User: This site on the bacterial protein YggU mixes acidic side chains and exposed backbone with small hydrophobic patches, so a binder has to cover the greasy parts without stranding polar groups away from water. I have a 70-residue minibinder to start from.

Target: MSAVTVNDDGLVLRLYIQPKASRDSIVGLHGDEVKVAITAPPVDGQANSHLVKFLGKQFRVAKSQVVIEKGELGRHKQIKIINPQQIPPEIAALIN

Starting binder: SEQERRDRAEVERMRKELLKRAKEEGLTEGAIERILQALENAAKKSIRTARNFFKNIAPNLIEVEKAAQQ

How do they meet?

Model: All structures and binding outcomes here are computed predictions, not measurements. The binder's second helix reaches the target's C-terminal end and Val6. Its third helix runs from the target's Val6 to Leu11 segment, which includes an acidic loop, across to Pro84, Ile87, Pro89 and Ala92. Each design is compared with the parent, meaning the best binder so far.

User: Does Ala38→Ser + Asn41→Tyr + Arg48→Tyr do anything to binding?

Model: Yes, it greatly weakens predicted binding. In the parent, Ala38 and Asn41 rest against target Asn96, and Arg48 forms a salt bridge with target Asp8. Tyrosine cannot supply that charge, but this design has no reliable placement, so the cause stays open.

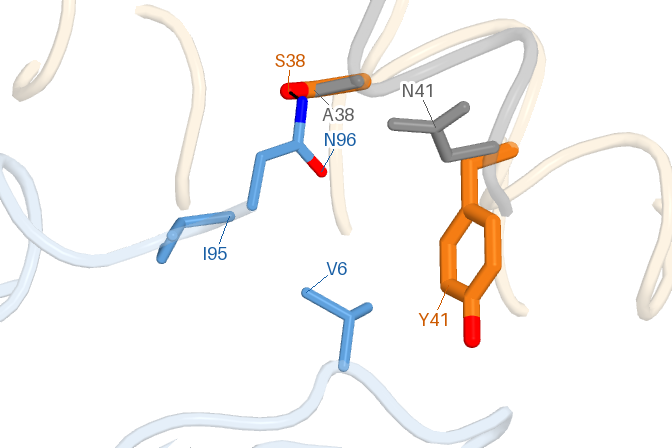
Ala38→Ser + Asn41→Tyr, with old side chains gray, new ones orange, and target Val6, Ile95 and Asn96 blue. Here and below, any dashes link polar atoms that lie close in one sampled model; only those that persist from model to model count as bonds in the text.

User: I only have budget for improvements. Does Asn41→Glu + Ile57→Leu + Leu61→Tyr qualify?

Model: It doesn't; predicted binding drops sharply. The parent's Ile57 sits against target Leu11, Pro84 and Ile87, and its Leu61 against Ala92 and Ile95. Reshaping both may spoil the hydrophobic fit, though no dependable complex emerges to show it.

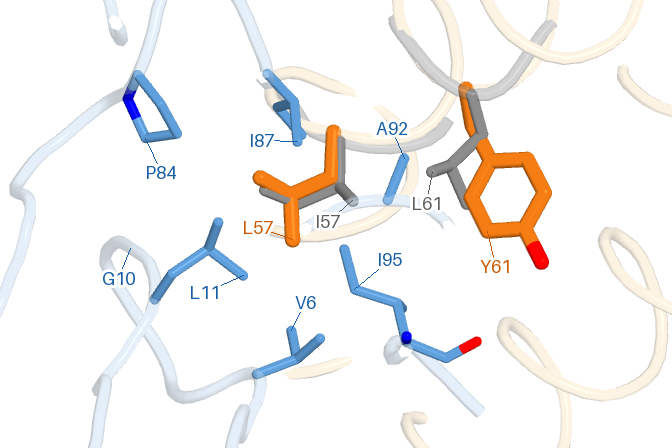
Ile57→Leu + Leu61→Tyr laid onto the parent's pose, near target Leu11, Ile87, Ala92 and Ile95.

User: Arg48→Glu + Asn52→Asp + Ile57→Leu: keep or toss?

Model: Toss; modelled binding is far worse, and the docking is uncertain. The parent's Asn52 hydrogen-bonds to the backbone of target Asn7 and Gly10 and touches Asp8 and Asp9. Acids at binder positions 48 and 52 plausibly repel those aspartates, although neither swap is isolated.

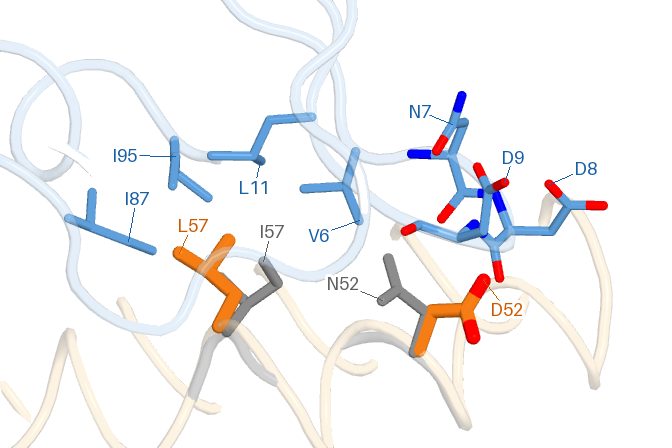
Asn52→Asp + Ile57→Leu laid onto the parent's pose, near target Asp8, Asp9 and Leu11.

User: Would Arg34→Glu + Arg48→Pro + Ile57→Val bind better or worse than the parent?

Model: Much worse, by prediction, and in a different pose. Binder Arg34 donates hydrogen bonds to the backbone of target Ala92 and Ile95, whereas Glu34 only leans on Val6, Ile95 and Asn96. Pro48 loses the salt bridge and may strain its helix, while Val57 leaves the hydrophobic patch for target Asp8 and Asp9.

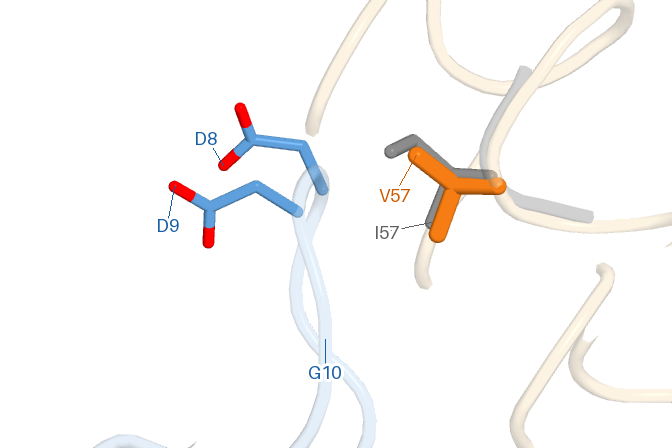
Ile57→Val near target Asp8, Asp9 and Gly10, with the parent laid onto the new pose.

User: What would you expect from Thr49→Lys?

Model: Expect weaker binding. Binder Thr49 nestles against target Val6 and Asn7, but the lysine finds no lasting partner. The hydrogen bond from binder Lys45 to the target's Val6 backbone also disappears. A long, charged side chain seems to fit here less well than a compact one.

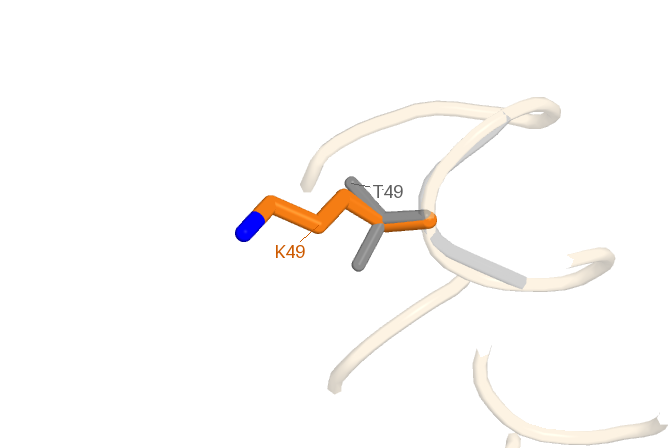
Thr49→Lys with the parent laid onto the new pose and no target residue near enough to draw.

User: Tell me what Arg34→Val + Lys45→Tyr + Asn56→Ser does to affinity.

Model: It lowers predicted affinity a great deal. The swaps replace two basic binder side chains that hydrogen-bond to target backbone, along with Asn56, which only grazes target Asn83 and Pro84. Without a trustworthy new arrangement, it is unclear which change matters.

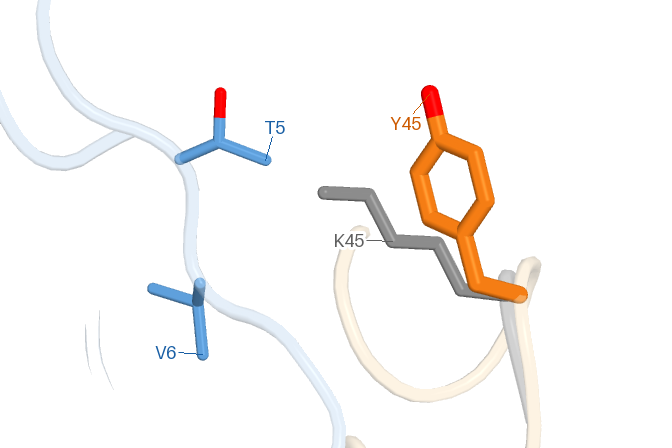
Lys45→Tyr laid onto the parent's pose, beside target Thr5 and Val6.

User: Does Thr49→Tyr affect binding at all?

Model: Yes, computed binding becomes far weaker. Binder residue 49 shifts from target Val6 and Asn7 to Asn7 and Asp8, and binder Lys45 again loses its hydrogen bond. The ring may be too bulky to let the binder settle against this strand.

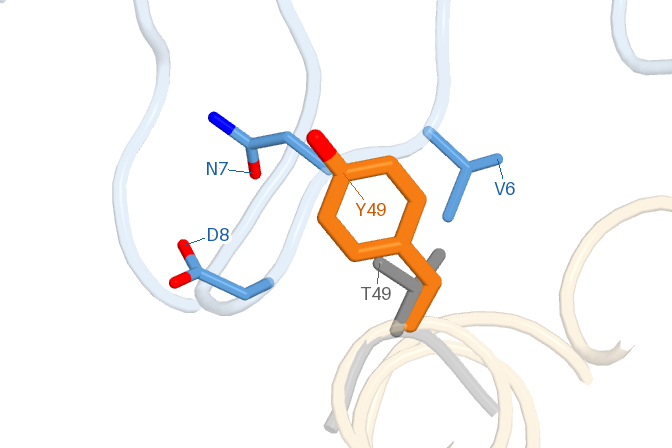
Thr49→Tyr beside target Val6, Asn7 and Asp8.

User: Does Asn52→Tyr + Ile57→Ala + Leu61→Arg earn a place in my budget?

Model: It doesn't; predicted binding falls steeply, with no settled pose. Ala57 removes much of the binder's cover for target Leu11, Pro84 and Ile87, and Arg61 brings charge toward Ala92 and Ile95. Either could hurt, so the effect of trading Asn52's hydrogen bonds for a ring cannot be read separately.

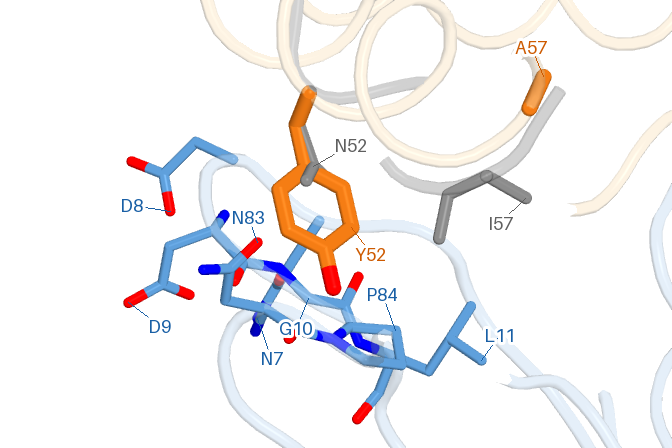
Asn52→Tyr + Ile57→Ala laid onto the parent's pose, near target Asp8, Asp9, Leu11 and Pro84.

User: Keep or toss Leu61→Phe?

Model: Toss; predicted binding is much worse. Binder Leu61 fits against target Ala92 and Ile95, and this swap alone leaves the binder without a convincing placement. Both side chains are hydrophobic, so the ring's size or shape is the likely problem.

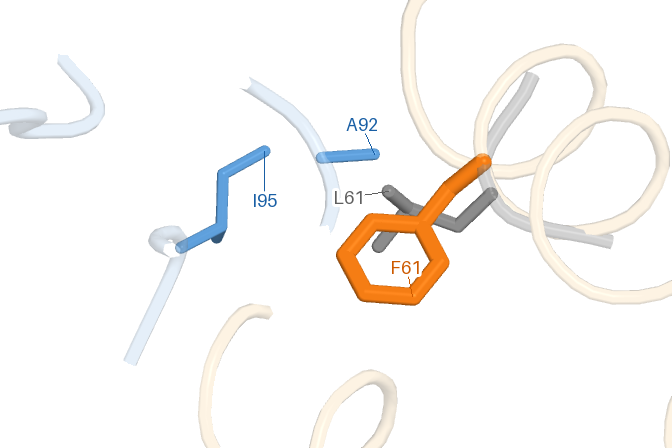
Leu61→Phe beside target Ala92 and Ile95.

User: Is Arg48→Ala + Phe53→Trp + Ile57→Leu better or worse than the parent?

Model: Far worse in modelled binding. The design gives up the salt bridge to target Asp8, enlarges the ring lying on Val6 and changes the branching beside Leu11. Its new contacts are unresolved. Ile57→Leu recurs in poor designs, but always in company, so it cannot take the blame alone.

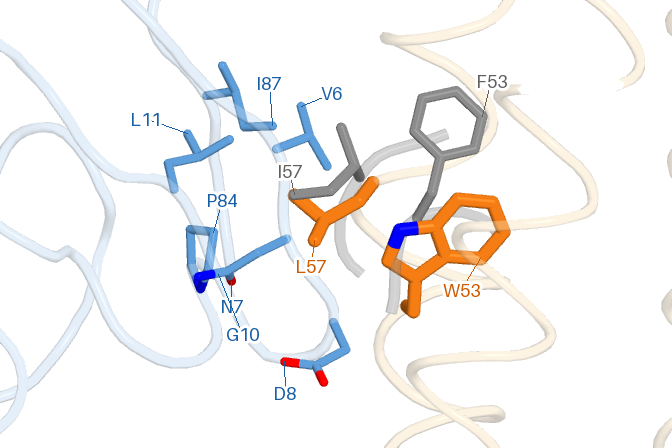
Phe53→Trp + Ile57→Leu near target Val6, Leu11, Pro84 and Ile87.

User: What should I expect with Ala38→Phe + Arg48→Tyr + Thr49→Arg?

Model: Expect much weaker binding, with no clear docking geometry. Large side chains replace small ones facing target Asn96, Val6 and Asn7, and the charge pair with Asp8 goes. Crowding at binder position 49 would agree with the single swaps there.

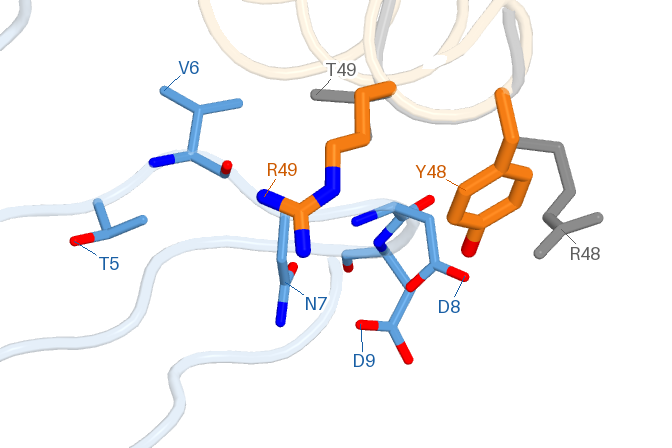
Arg48→Tyr + Thr49→Arg laid onto the parent's pose, near target Val6, Asn7 and Asp8.

User: What does Arg34→Phe + Ala38→Gln + Phe53→Val do to affinity?

Model: It cuts predicted affinity sharply. Phe34 cannot make arginine's hydrogen bonds to the target backbone, Gln38 adds bulk near target Asn96, and Val53 offers less surface to target Val6. These are only possible causes, since the binder's position is uncertain.

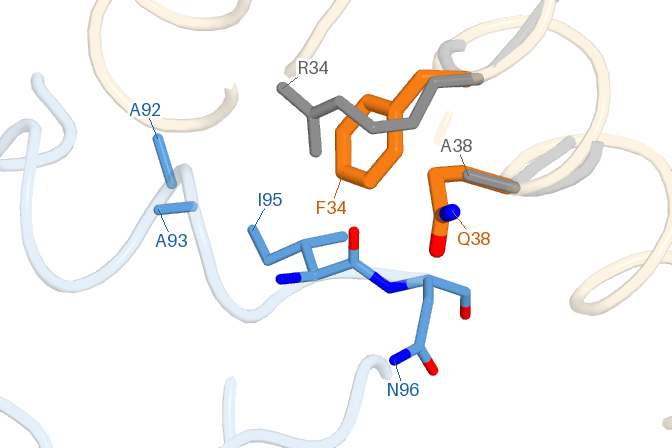
Arg34→Phe + Ala38→Gln laid onto the parent's pose, near target Ala92, Ile95 and Asn96.

User: Does Asn52→Phe make any difference to binding?

Model: Yes, it greatly strengthens predicted binding, and this design becomes the parent. The binder gives up its hydrogen bonds to target Asn7 and Gly10, and the ring lies across Asp8, Asp9, Gly10 and Asn83. Even an acidic loop offers flat peptide groups and carbon atoms to a ring. Covering them may be worth more than hydrogen bonds that water can also provide. The earlier Tyr52 comes with two other swaps that could mask a similar benefit.

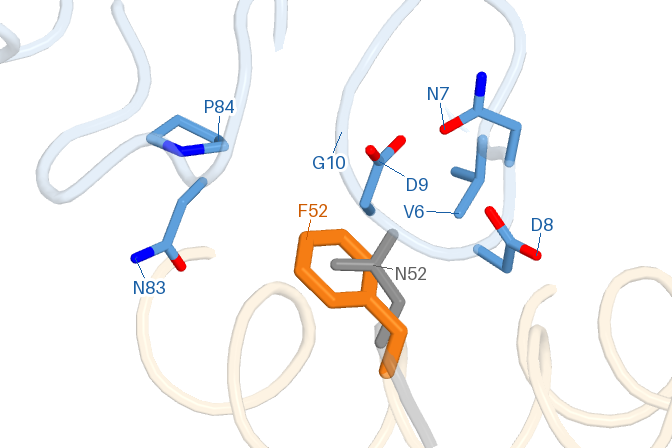
Asn52→Phe near target Asp8, Asp9, Gly10 and Asn83.

User: Does Gly30→Ala qualify as an improvement?

Model: It doesn't; predicted binding is flat, so the parent keeps Gly30. Neither residue makes sustained contact with the target. Alanine generally favors helices more than glycine does, but no gain shows here.

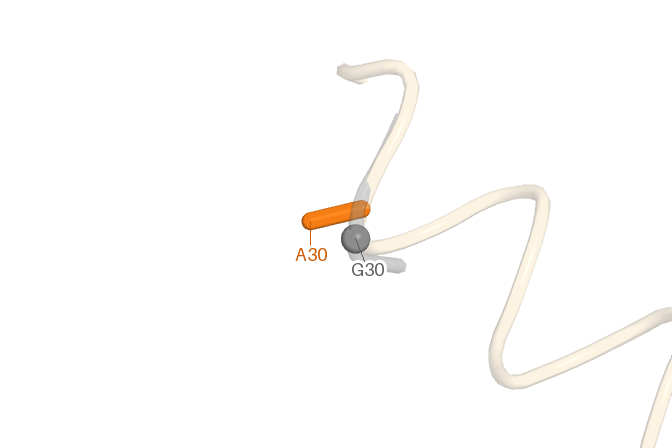
Gly30→Ala, with no target residue close enough to draw.

User: Ala38→Met + Asn60→Leu + Leu61→Val: keep or toss?

Model: Keep; predicted binding improves, and all three join Phe52 in the new parent. Binder Met38 touches target Ile95 where alanine touches Asn96. Leu60 spreads over target Gln85, Gln86 and Ile87, whereas the outgoing parent's Asn60 meets only Ile87. Val61 draws back from target Ala92 and just brushes Ile87 and Ile95. Elsewhere, binder Ile57 picks up target Pro84, and Phe52 loses target Asn83. Added hydrophobic cover may explain the gain, but no single swap can be credited.

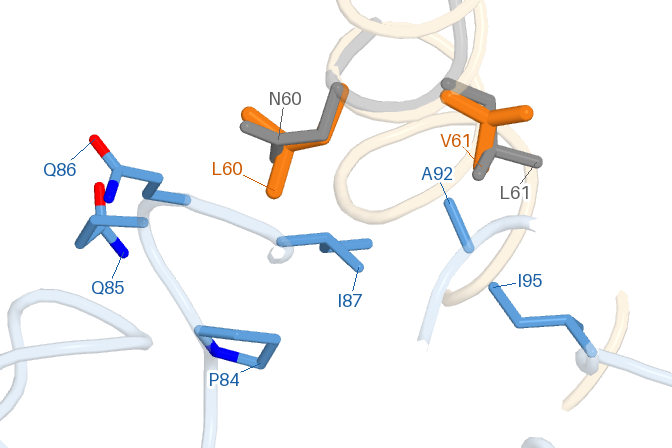
Asn60→Leu + Leu61→Val near target Gln85, Gln86, Ile87 and Ile95.

User: Would Met38→Phe + Thr49→Ile + Leu60→Phe bind better or worse than that parent?

Model: Much worse, as modelled. Phe38 adds contact with target Val6 and Asn96, Ile49 adds target Asp8, and Phe60 loses target Gln85. Binder Ile57 and Val61 also gain packing against target Ile95. However, binder Asn41 leaves target Asn96, and both Lys45 and Phe53 let go of target Val6. The extra bulk appears to make new contacts at the expense of the existing fit.

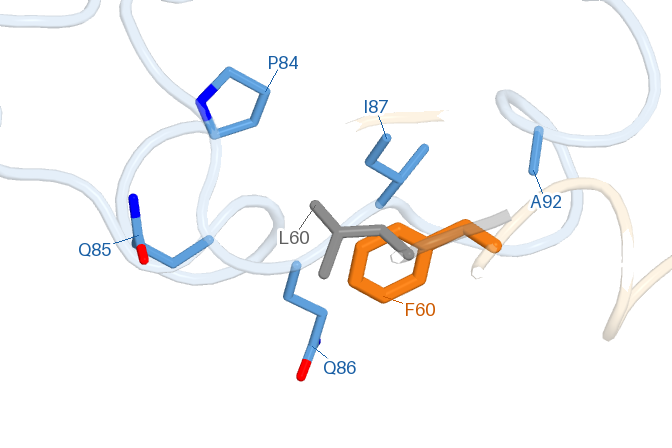
Leu60→Phe near target Gln85, Gln86 and Ile87.

User: What would you expect if Phe52→Asn were applied?

Model: Expect far weaker binding. The restored asparagine does not recover its original partners: the binder shifts pose, and Asn52 hydrogen-bonds to the backbone of target Asn83 and Pro84. This suggests that the ring helps hold the binder over target Asp8, Asp9 and Gly10.

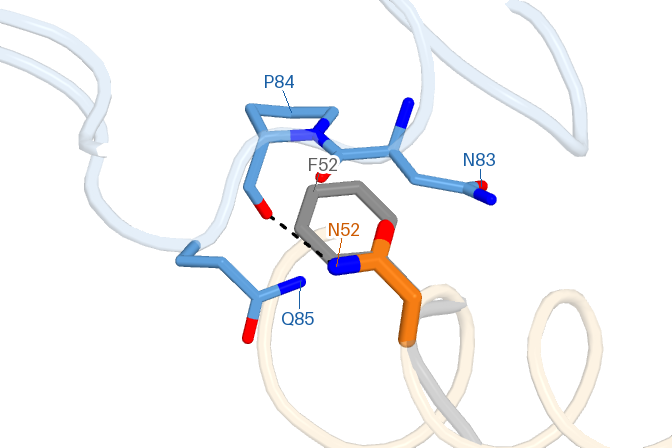
Phe52→Asn near target Asn83, Pro84 and Gln85, with the parent laid onto the new pose.

User: Tell me how Lys45→Leu affects affinity.

Model: It leaves predicted affinity about the same, and the parent retains Lys45. Leucine loses the hydrogen bond to the target's Val6 backbone and only skims that residue. The bond therefore looks dispensable here, and its loss in earlier designs may be a symptom of poor fit.

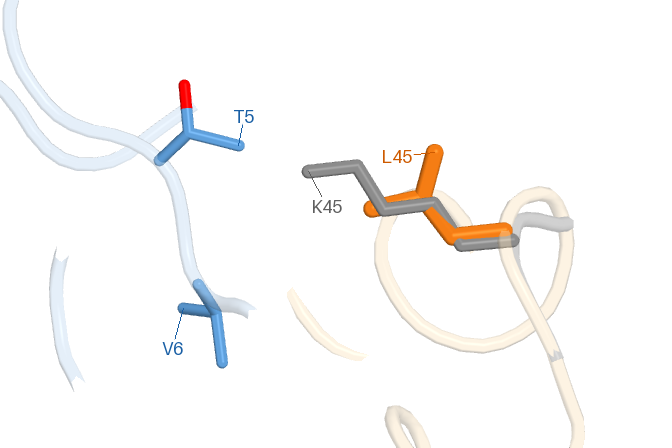
Lys45→Leu beside target Thr5 and Val6.

User: Does Leu60→Lys do anything to binding?

Model: Not really; it is predicted to be neutral, so Leu60 stays. Lysine keeps contact with target Gln85 and Ile87 but loses Gln86, while binder Arg34 gains a hydrogen bond to the target's Ala93 backbone. Lysine's carbon chain may stand in for leucine while its charge stays in water.

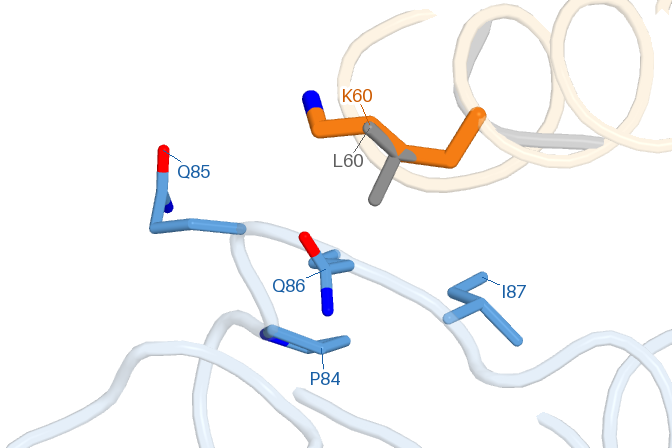
Leu60→Lys near target Gln85, Gln86 and Ile87.

User: Which design comes out best overall?

Model: The one carrying Ala38→Met + Asn52→Phe + Asn60→Leu + Leu61→Val. It is predicted to bind far better than the starting binder, with a confidently modelled interface.

Final binder: SEQERRDRAEVERMRKELLKRAKEEGLTEGAIERILQMLENAAKKSIRTARFFFKNIAPLVIEVEKAAQQ

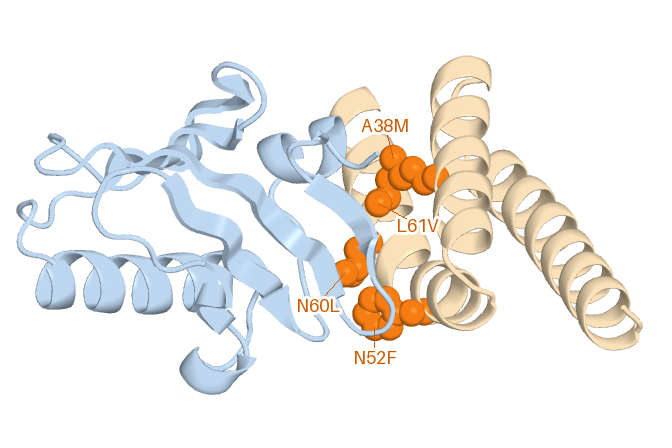
The whole final complex, with the target pale blue, the binder pale orange and side chains that differ from the start as orange spheres.

User: So what does this target want from a binder?

Model: The predictions most clearly favor phenylalanine at binder position 52, lying over target Asp8, Asp9 and Gly10. They also favor a compact threonine at 49 against target Val6 and Asn7, and a modest aliphatic side chain at 61. Met38, Leu60 and Val61 help as a set, though position 60 also accepts lysine, and 45 accepts leucine.

The favored design keeps Phe53 on target Val6, Ile57 on target Leu11, Pro84 and Ile87, and Val64 on target Pro89 and Ala92. Its Arg48 pairs with target Asp8, and its Arg34 bonds to the target's Ala92 backbone. None of these five is swapped alone, so their individual worth is uncertain.

The predictions argue against long or bulky side chains at binder position 49, a ring at 61 and a return to asparagine at 52. More tentatively, they disfavor acids facing the target's acidic loop and enlarging several interface residues at once.